# Minibinder variants against a PAS domain-containing protein from Thalassobaculum

The target was a PAS domain-containing protein from Thalassobaculum.

Target sequence: MEAIIRQPLMASEPPVNDIVPDSRHPLVRRFAGLWEAKRGSRPLPLREDFPFEELAPWFGHVLIMDVIDGGRDFRYRMIGTTITQFLDRDYSGRLVSECEYGEGDARRRIEETFRQPVIDGRPVFRSGHVVWVADKTWRTYDSVHCPLSRDGAAADLTIGVLYFGSVAQSAPPGASFRNEGLLPDD

Starting binder sequence: GKTFMELIGSGIKKKYGTAAEQKKFLENTHKDVLQYISILYEDDEEKTDETKNFGFRDFEATYNSIN

Structure prediction before any mutation:
Amino acid sequence: MEAIIRQPLMASEPPVNDIVPDSRHPLVRRFAGLWEAKRGSRPLPLREDFPFEELAPWFGHVLIMDVIDGGRDFRYRMIGTTITQFLDRDYSGRLVSECEYGEGDARRRIEETFRQPVIDGRPVFRSGHVVWVADKTWRTYDSVHCPLSRDGAAADLTIGVLYFGSVAQSAPPGASFRNEGLLPDD
Amino acid sequence: GKTFMELIGSGIKKKYGTAAEQKKFLENTHKDVLQYISILYEDDEEKTDETKNFGFRDFEATYNSIN
């Protein structure tokens, strides 16, 4: 009894429902695995732990945010070109607080999505409909958002990947872009 | 294993059958690479300037030399 109380709590032990998220896209799960491998036993991986060669399977789908004021705001630092083409929107360089989003609570959900990995120090998986772009709500997405540090002092970046679901039955005619990474689908 | 350019080439060729489609994705990949490299080298002004001046023609020439 007392030995259990005196043991240090494992900071890396996640809540049960965060271990196996219901993301179904294999490249989203694989990216989270890469992040965990790079982190190892440290609190956070560093920016230099992700050389661009290792991101090649995900290029087009990479999303990187600057964490502003400890997570009170975020800036779109990098938005992969597959993402911007699917959404027909490019928020690169803009603050989340300055963007116009489709549905009324979309900004709050986006803020929570980027803030949670900073709070948890762990990957956060998301899925659902693209509710933040008014003419894209028929599309689904899968994503993971991971905390990252430039220098080990704080989670001052997030790095993640975003994939859109196949909605061929419901897609508008002439949808201009396929939801594809550089690797073949599994 | 494969270099970055070899991986890009095999992925693009598997997904797109026309040269025009493949070139469009190569243009997009060049933009994505420049964005990411700017994050890696944001504290190095010289490398940042070099990255900004690495145009699509240079990127495509490198790609073609490998693929």
């Amino acid at each position: 009894m007392e030995a259990i109380i005196r043991q240090p709590l494992m900071a890396s032990e996640p809540p049960v429902n965060d271990i196996v998220p219901d993301s179904r896209h294999p490249l989203v799960r694989r990216f989270a695995g890469l992040w965990e491998a790079k982190r190892g036993s440290r609190p956070l991986p560093l920016r230099e732990d992700f050389p661009f060669e290792e991101l090649a399977p995900w290029f087009g789908h990479v999303l990187i945010m600057d964490v502003i004021d400890g997570g009170r705001d975020f800036r779109y630092r990098m938005i992969g070109t597959t993402i911007t083409q699917f959404l027909d929107r490019d928020y690169s360089g803009r603050l989340v607080s300055e963007c116009e989003y489709g549905e009324g609570d979309a900004r709050r959900r986006i803020e929570e999505t980027f803030r949670q990995p900073v709070i948890d120090g762990r990957p956060v998986f998301r899925s659902g409909h693209v509710v933040w772009v008014a003419d894209k709500t028929w599309r689904t997405y899968d994503s993971v958002h991971c905390p990252l540090s430039r220098d080990g002092a704080a989670a001052d970046l997030t790095i993640g990947v975003l994939y859109f679901g196949s909605v061929a039955q419901s897609a508008p005619p002439g949808a201009s872009f396929r939801n594809e990474g550089l690797l073949p689908d599994d | 294993g494969k270099t970055f350019m070899e991986l890009i080439g095999s992925g693009i060729k598997k997904k797109y059958g026309t040269a025009a489609e493949q070139k469009k994705f190569l243009e997009n990949t060049h933009k994505d690479v420049l964005q990411y490299i700017s994050i890696l080298y944001e504290d190095d002004e010289e490398k940042t300037d070099e990255t900004k001046n690495f145009g699509f023609r240079d990127f495509e020439a490198t790609y073609n030399s490998i693929n």

All structures and binding effects described here are model predictions and may differ from what experiments would show.

## Trial 1: S10E

Ser10, in helix 1 of the binder, had no stable contact with the target. Carrying S10E, the binder was predicted to bind worse than the parent sequence, and the mutation was discarded. Glu10 found no partner either, but the binder shifted, so that target Phe52 met binder Ile8, Ile12 and Phe25 instead of Phe4. The local contacts did not explain this shift.

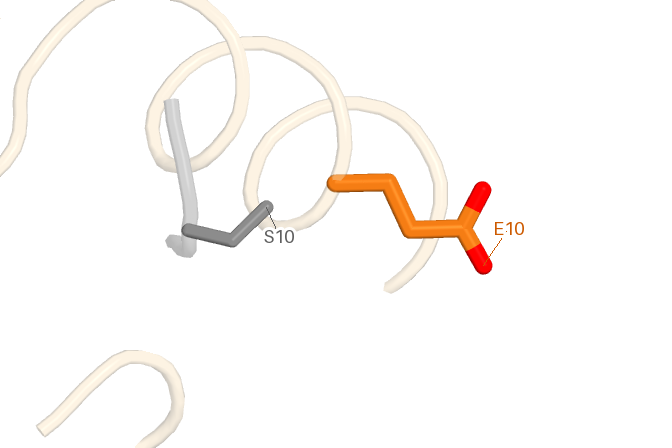
S10E, with the old binder superposed on the new pose, the old side chain gray and the new one orange; target residues, otherwise blue, are too distant to appear. The close-ups each come from a single predicted structure, whose polar contacts are dashed; only those that persist from model to model count as bonds in the text.

## Trial 2: D43P

Asp43, in the loop after binder helix 2, formed a salt bridge with target Arg47. D43P left the modelled hold on the target far looser and was dropped. Pro43 made no lasting contact, binder Ser38 and Glu42 lost polar links to target Arg77, and binder Ile39 lost its backbone hydrogen bond to Arg47. Removing a charge while constraining the backbone probably disturbed this whole polar network.

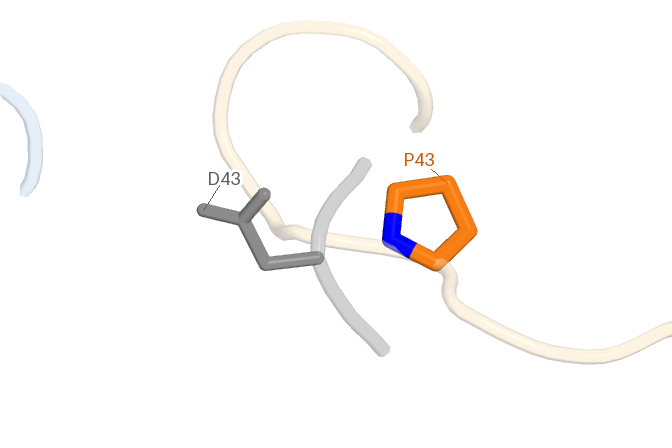
D43P, with the old binder superposed on the new pose and no target residue near enough to show.

## Trial 3: N28T

Asn28, in binder helix 2, rested against target Thr81 and hydrogen-bonded to target Gln85. N28T made predicted binding weaker, so asparagine stayed. Thr28 kept neither contact, and the binder moved much as in trial 1. The shorter, branched threonine may have been unable to reach these partners, although the shift complicated that reading.

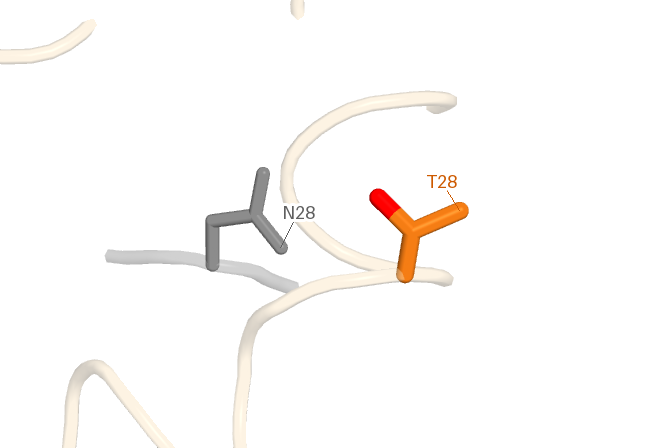
N28T, with the old binder overlaid on the new pose and no target residue within drawing range.

## Trial 4: L40R

Leu40, late in binder helix 2, lay against target Arg47. With L40R, the binder was expected to bind worse than the parent sequence, which was retained. Arg40 had no stable partner, and binder Glu42 and Asp43 both lost their salt bridges to Arg47. A positive charge beside that target arginine plausibly upset its pairing with the acidic loop.

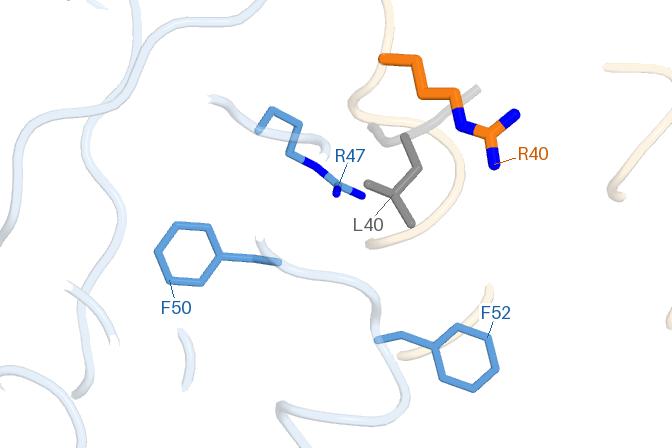
L40R with target Arg47, Phe50 and Phe52.

## Trial 5: F4Y

Phe4, in binder helix 1, touched target Phe52, Glu53, Ala56 and Phe59. F4Y left the computed hold about as it was and was not adopted. Tyr4 contacted only Phe52, and binder Ser38 lost a hydrogen bond to target Arg77. An uncharged aromatic ring against Phe52 may have been sufficient at this position.

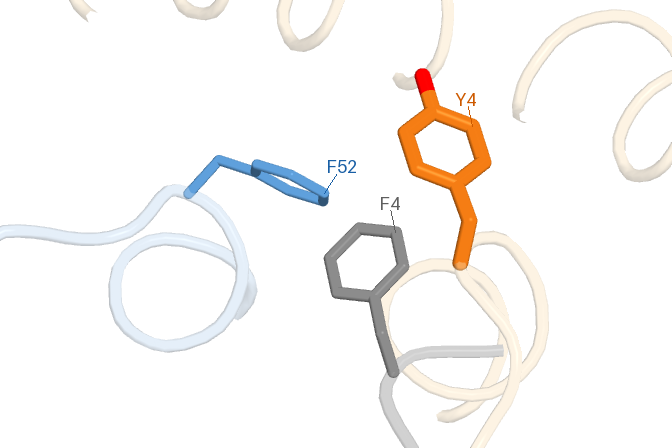
F4Y with target Phe52, the old binder superposed on the new pose.

## Trial 6: V33A

Val33, in binder helix 2, contacted target Phe59. V33A made no appreciable difference to predicted binding, and valine was kept. Ala33 touched target Phe52 instead, suggesting that either small nonpolar side chain could sit beside this aromatic patch.

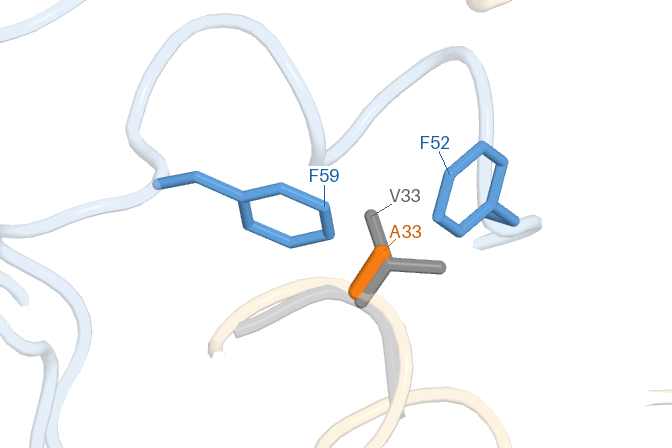
V33A with target Phe52 and Phe59.

## Trial 7: E42D

Binder loop residue Glu42 formed salt bridges with target Arg47, Arg77 and Arg150. Carrying E42D, the binder was predicted to bind far worse than the parent sequence, and the mutation was rejected. Asp42 still touched and paired with Arg47 but no longer bridged to Arg77 or Arg150. Because aspartate has the same charge and is one methylene shorter, lost reach was the likely cause.

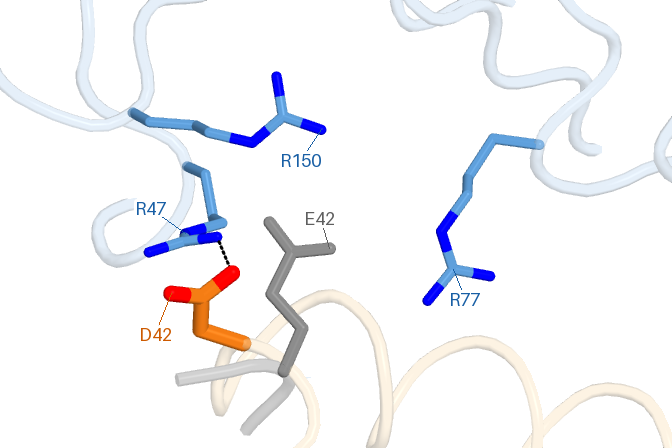
E42D with target Arg47, Arg77 and Arg150.

## Trial 8: I8L

Ile8, in binder helix 1, leaned on target Leu182. I8L left the modelled grip essentially unchanged and was not carried forward. Leu8 preserved the contact, consistent with its similar size and hydrophobicity. Binder Ser38 lost its hydrogen bonds to target Arg77, which suggested that those bonds contributed little.

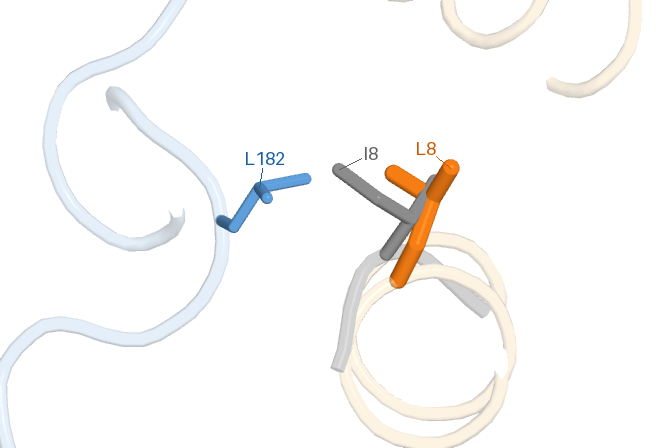
I8L with target Leu182.

## Trial 9: Y16N

Tyr16, in the loop after binder helix 1, did not consistently touch the target. Y16N made computed binding neither clearly stronger nor weaker, and the parent sequence stood. Asn16 was equally unengaged, which probably explained the tolerance. Elsewhere, binder Phe54 reached target Phe52, while binder Ile39 lost its packing against target Arg47.

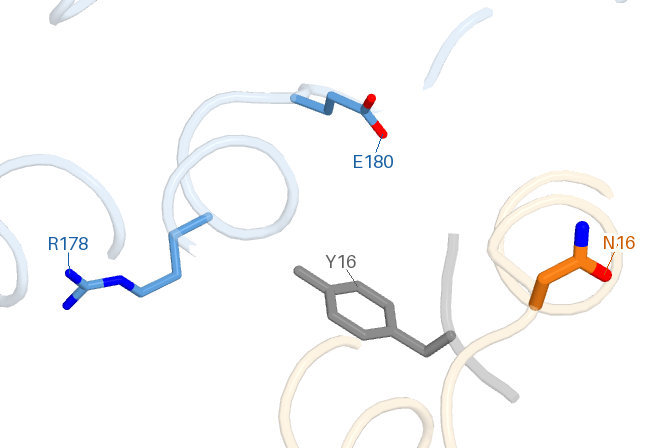
Y16N with target Arg178 and Glu180.

## Trial 10: L40F

This mutation placed an aromatic ring where binder Leu40 had rested on target Arg47. With L40F, the binder was expected to bind less well than the parent sequence, so leucine remained. Phe40 contacted target Glu48 in place of Arg47. In this pose, the larger, stiffer side chain may not have fitted the space that leucine occupied.

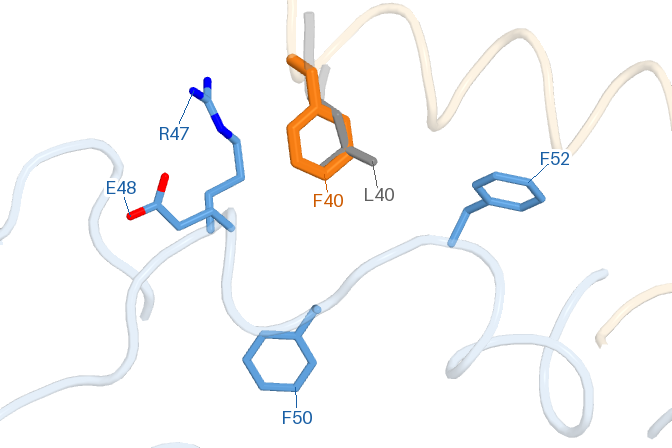
L40F with target Arg47, Glu48, Phe50 and Phe52.

## Trial 11: F25A

Phe25, in binder helix 2, had no persistent target contact. F25A tightened the predicted hold, and this variant became the parent sequence. Ala25 did not engage the target either, so direct contacts did not account for the gain. Removing a bulky ring might have let neighbouring parts of the binder settle more favorably.

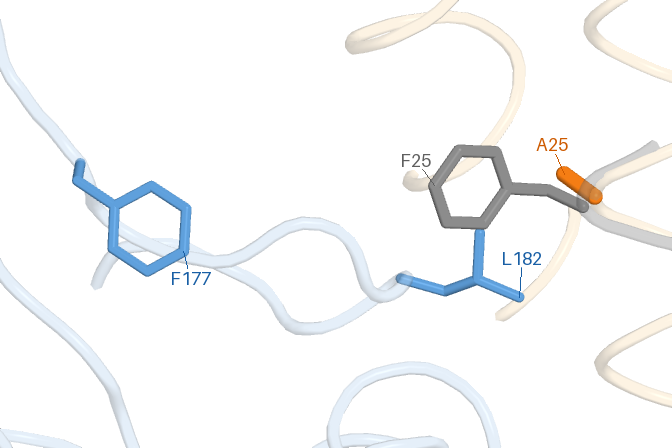
F25A with target Phe177 and Leu182.

## Trial 12: G55I

Gly55, in binder helix 3, made no stable contact with the target. Added to F25A, G55I made predicted binding far stronger and joined the parent sequence. Ile55 packed against target Phe52. Among other adjustments, binder Ser10 reached target Pro184 and binder Gln35 hydrogen-bonded to the backbone of target Arg77, while binder Asn28 lost its bond to target Gln85. Isoleucine probably helped by covering more of the Phe52 ring, and replacing a flexible glycine may also have steadied the helix.

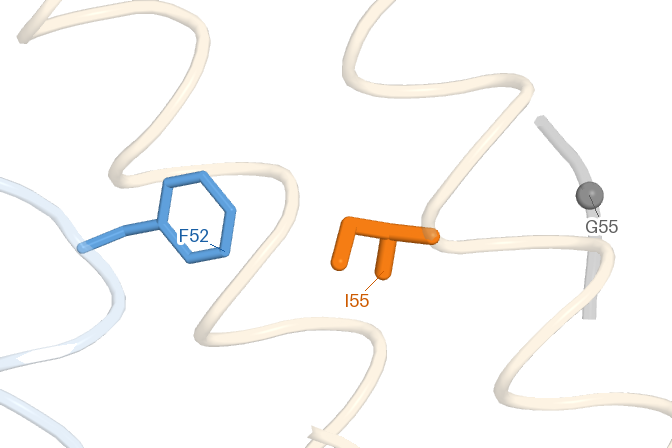
G55I with target Phe52, the old binder overlaid on the new pose.

## Trial 13: F4D

In the parent sequence, now bearing F25A and G55I, binder Phe4 still lay against target Phe52, Glu53, Ala56 and Phe59. Carrying F4D, the binder was computed to bind far worse, and the mutation was discarded. Asp4 touched only Phe52 and Glu53, bringing its negative charge close to that of the glutamate. Since tyrosine had shed contacts here without a clear penalty, charge repulsion and loss of the aromatic ring were likelier causes than the narrower footprint alone.

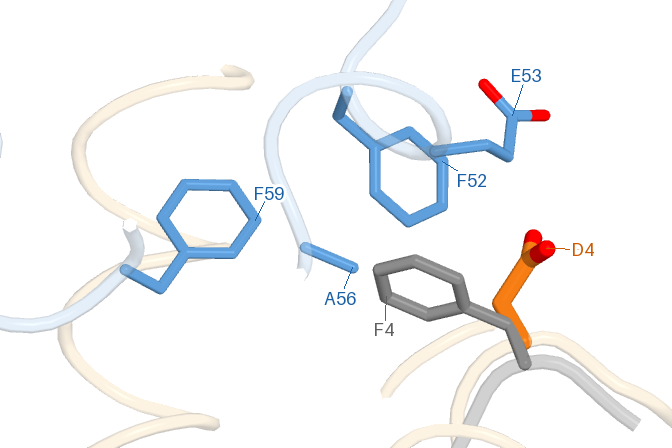
F4D with target Phe52, Glu53, Ala56 and Phe59.

## Trial 14: L40F

L40F recurred in the F25A/G55I background, where binder Leu40 touched target Pro51 as well as Arg47. It left the modelled hold about the same and was not retained. Phe40 kept both contacts and added target Glu48 and Phe50. Unlike in trial 10, the ring stayed against Arg47, which may explain why it was tolerated here, although the extra contacts brought no evident gain.

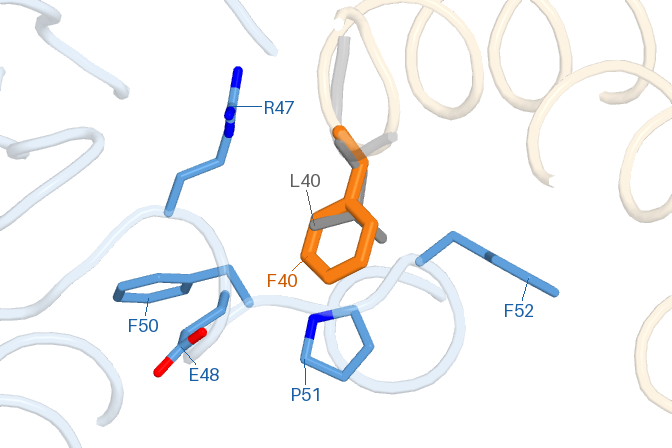
L40F with target Arg47, Glu48, Phe50, Pro51 and Phe52.

## Trial 15: L7F

Leu7, in binder helix 1, sat against target Leu183 and Pro184. L7F made little difference to predicted binding, and the parent sequence was kept. Phe7 touched only Leu183, and binder Lys14 also parted from Pro184. Meanwhile, binder Asn28 regained its hydrogen bond to target Gln85, and binder Tyr36 packed against target Phe50. These gains and losses may have cancelled.

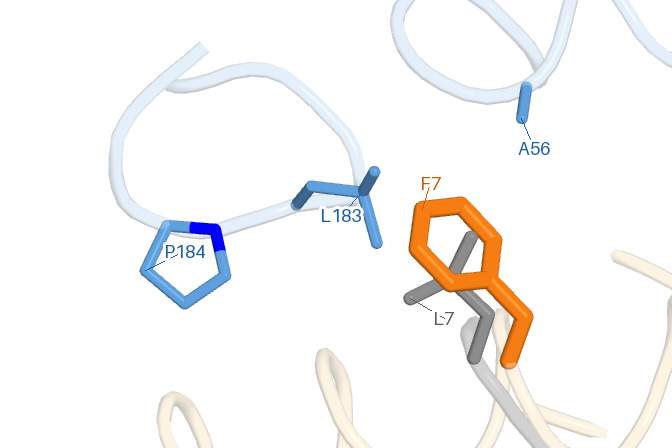
L7F with target Ala56, Leu183 and Pro184.

## Final design and target preferences

The best design carried F25A and G55I. It was predicted to bind far better than the starting sequence, and its interface was modelled with confidence.

Final binder sequence: GKTFMELIGSGIKKKYGTAAEQKKALENTHKDVLQYISILYEDDEEKTDETKNFIFRDFEATYNSIN

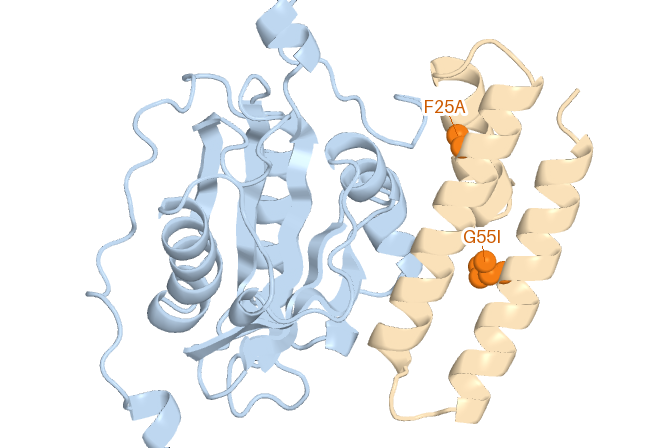
The whole final complex, with the target pale blue, the binder pale orange and the side chains changed by F25A and G55I as orange spheres.

The predictions favored nonpolar cover for the target surface around Phe52, Ala56 and Phe59, with an uncharged aromatic ring at binder position 4 and isoleucine at 55. They also favored an acidic binder loop: glutamate at 42, long enough to reach target Arg47, Arg77 and Arg150, and aspartate at 43, paired with Arg47.

Along binder helix 2, the preferred residues were alanine at 25, asparagine at 28 and leucine at 40. Asp32, Gln35, Tyr36 and Ile39 of the same helix supplied both packing and hydrogen bonds to the target but were never varied. Binder positions 7, 8 and 33 each accepted another nonpolar residue, and position 16 accepted asparagine.

The predictions disfavored placing like charges together, as with binder Asp4 near target Glu53 or binder Arg40 near target Arg47. They also argued against a shorter acid at binder position 42, proline at 43, threonine at 28 and glutamate at 10. Phenylalanine at 40 was neutral at best, depending on the surrounding sequence.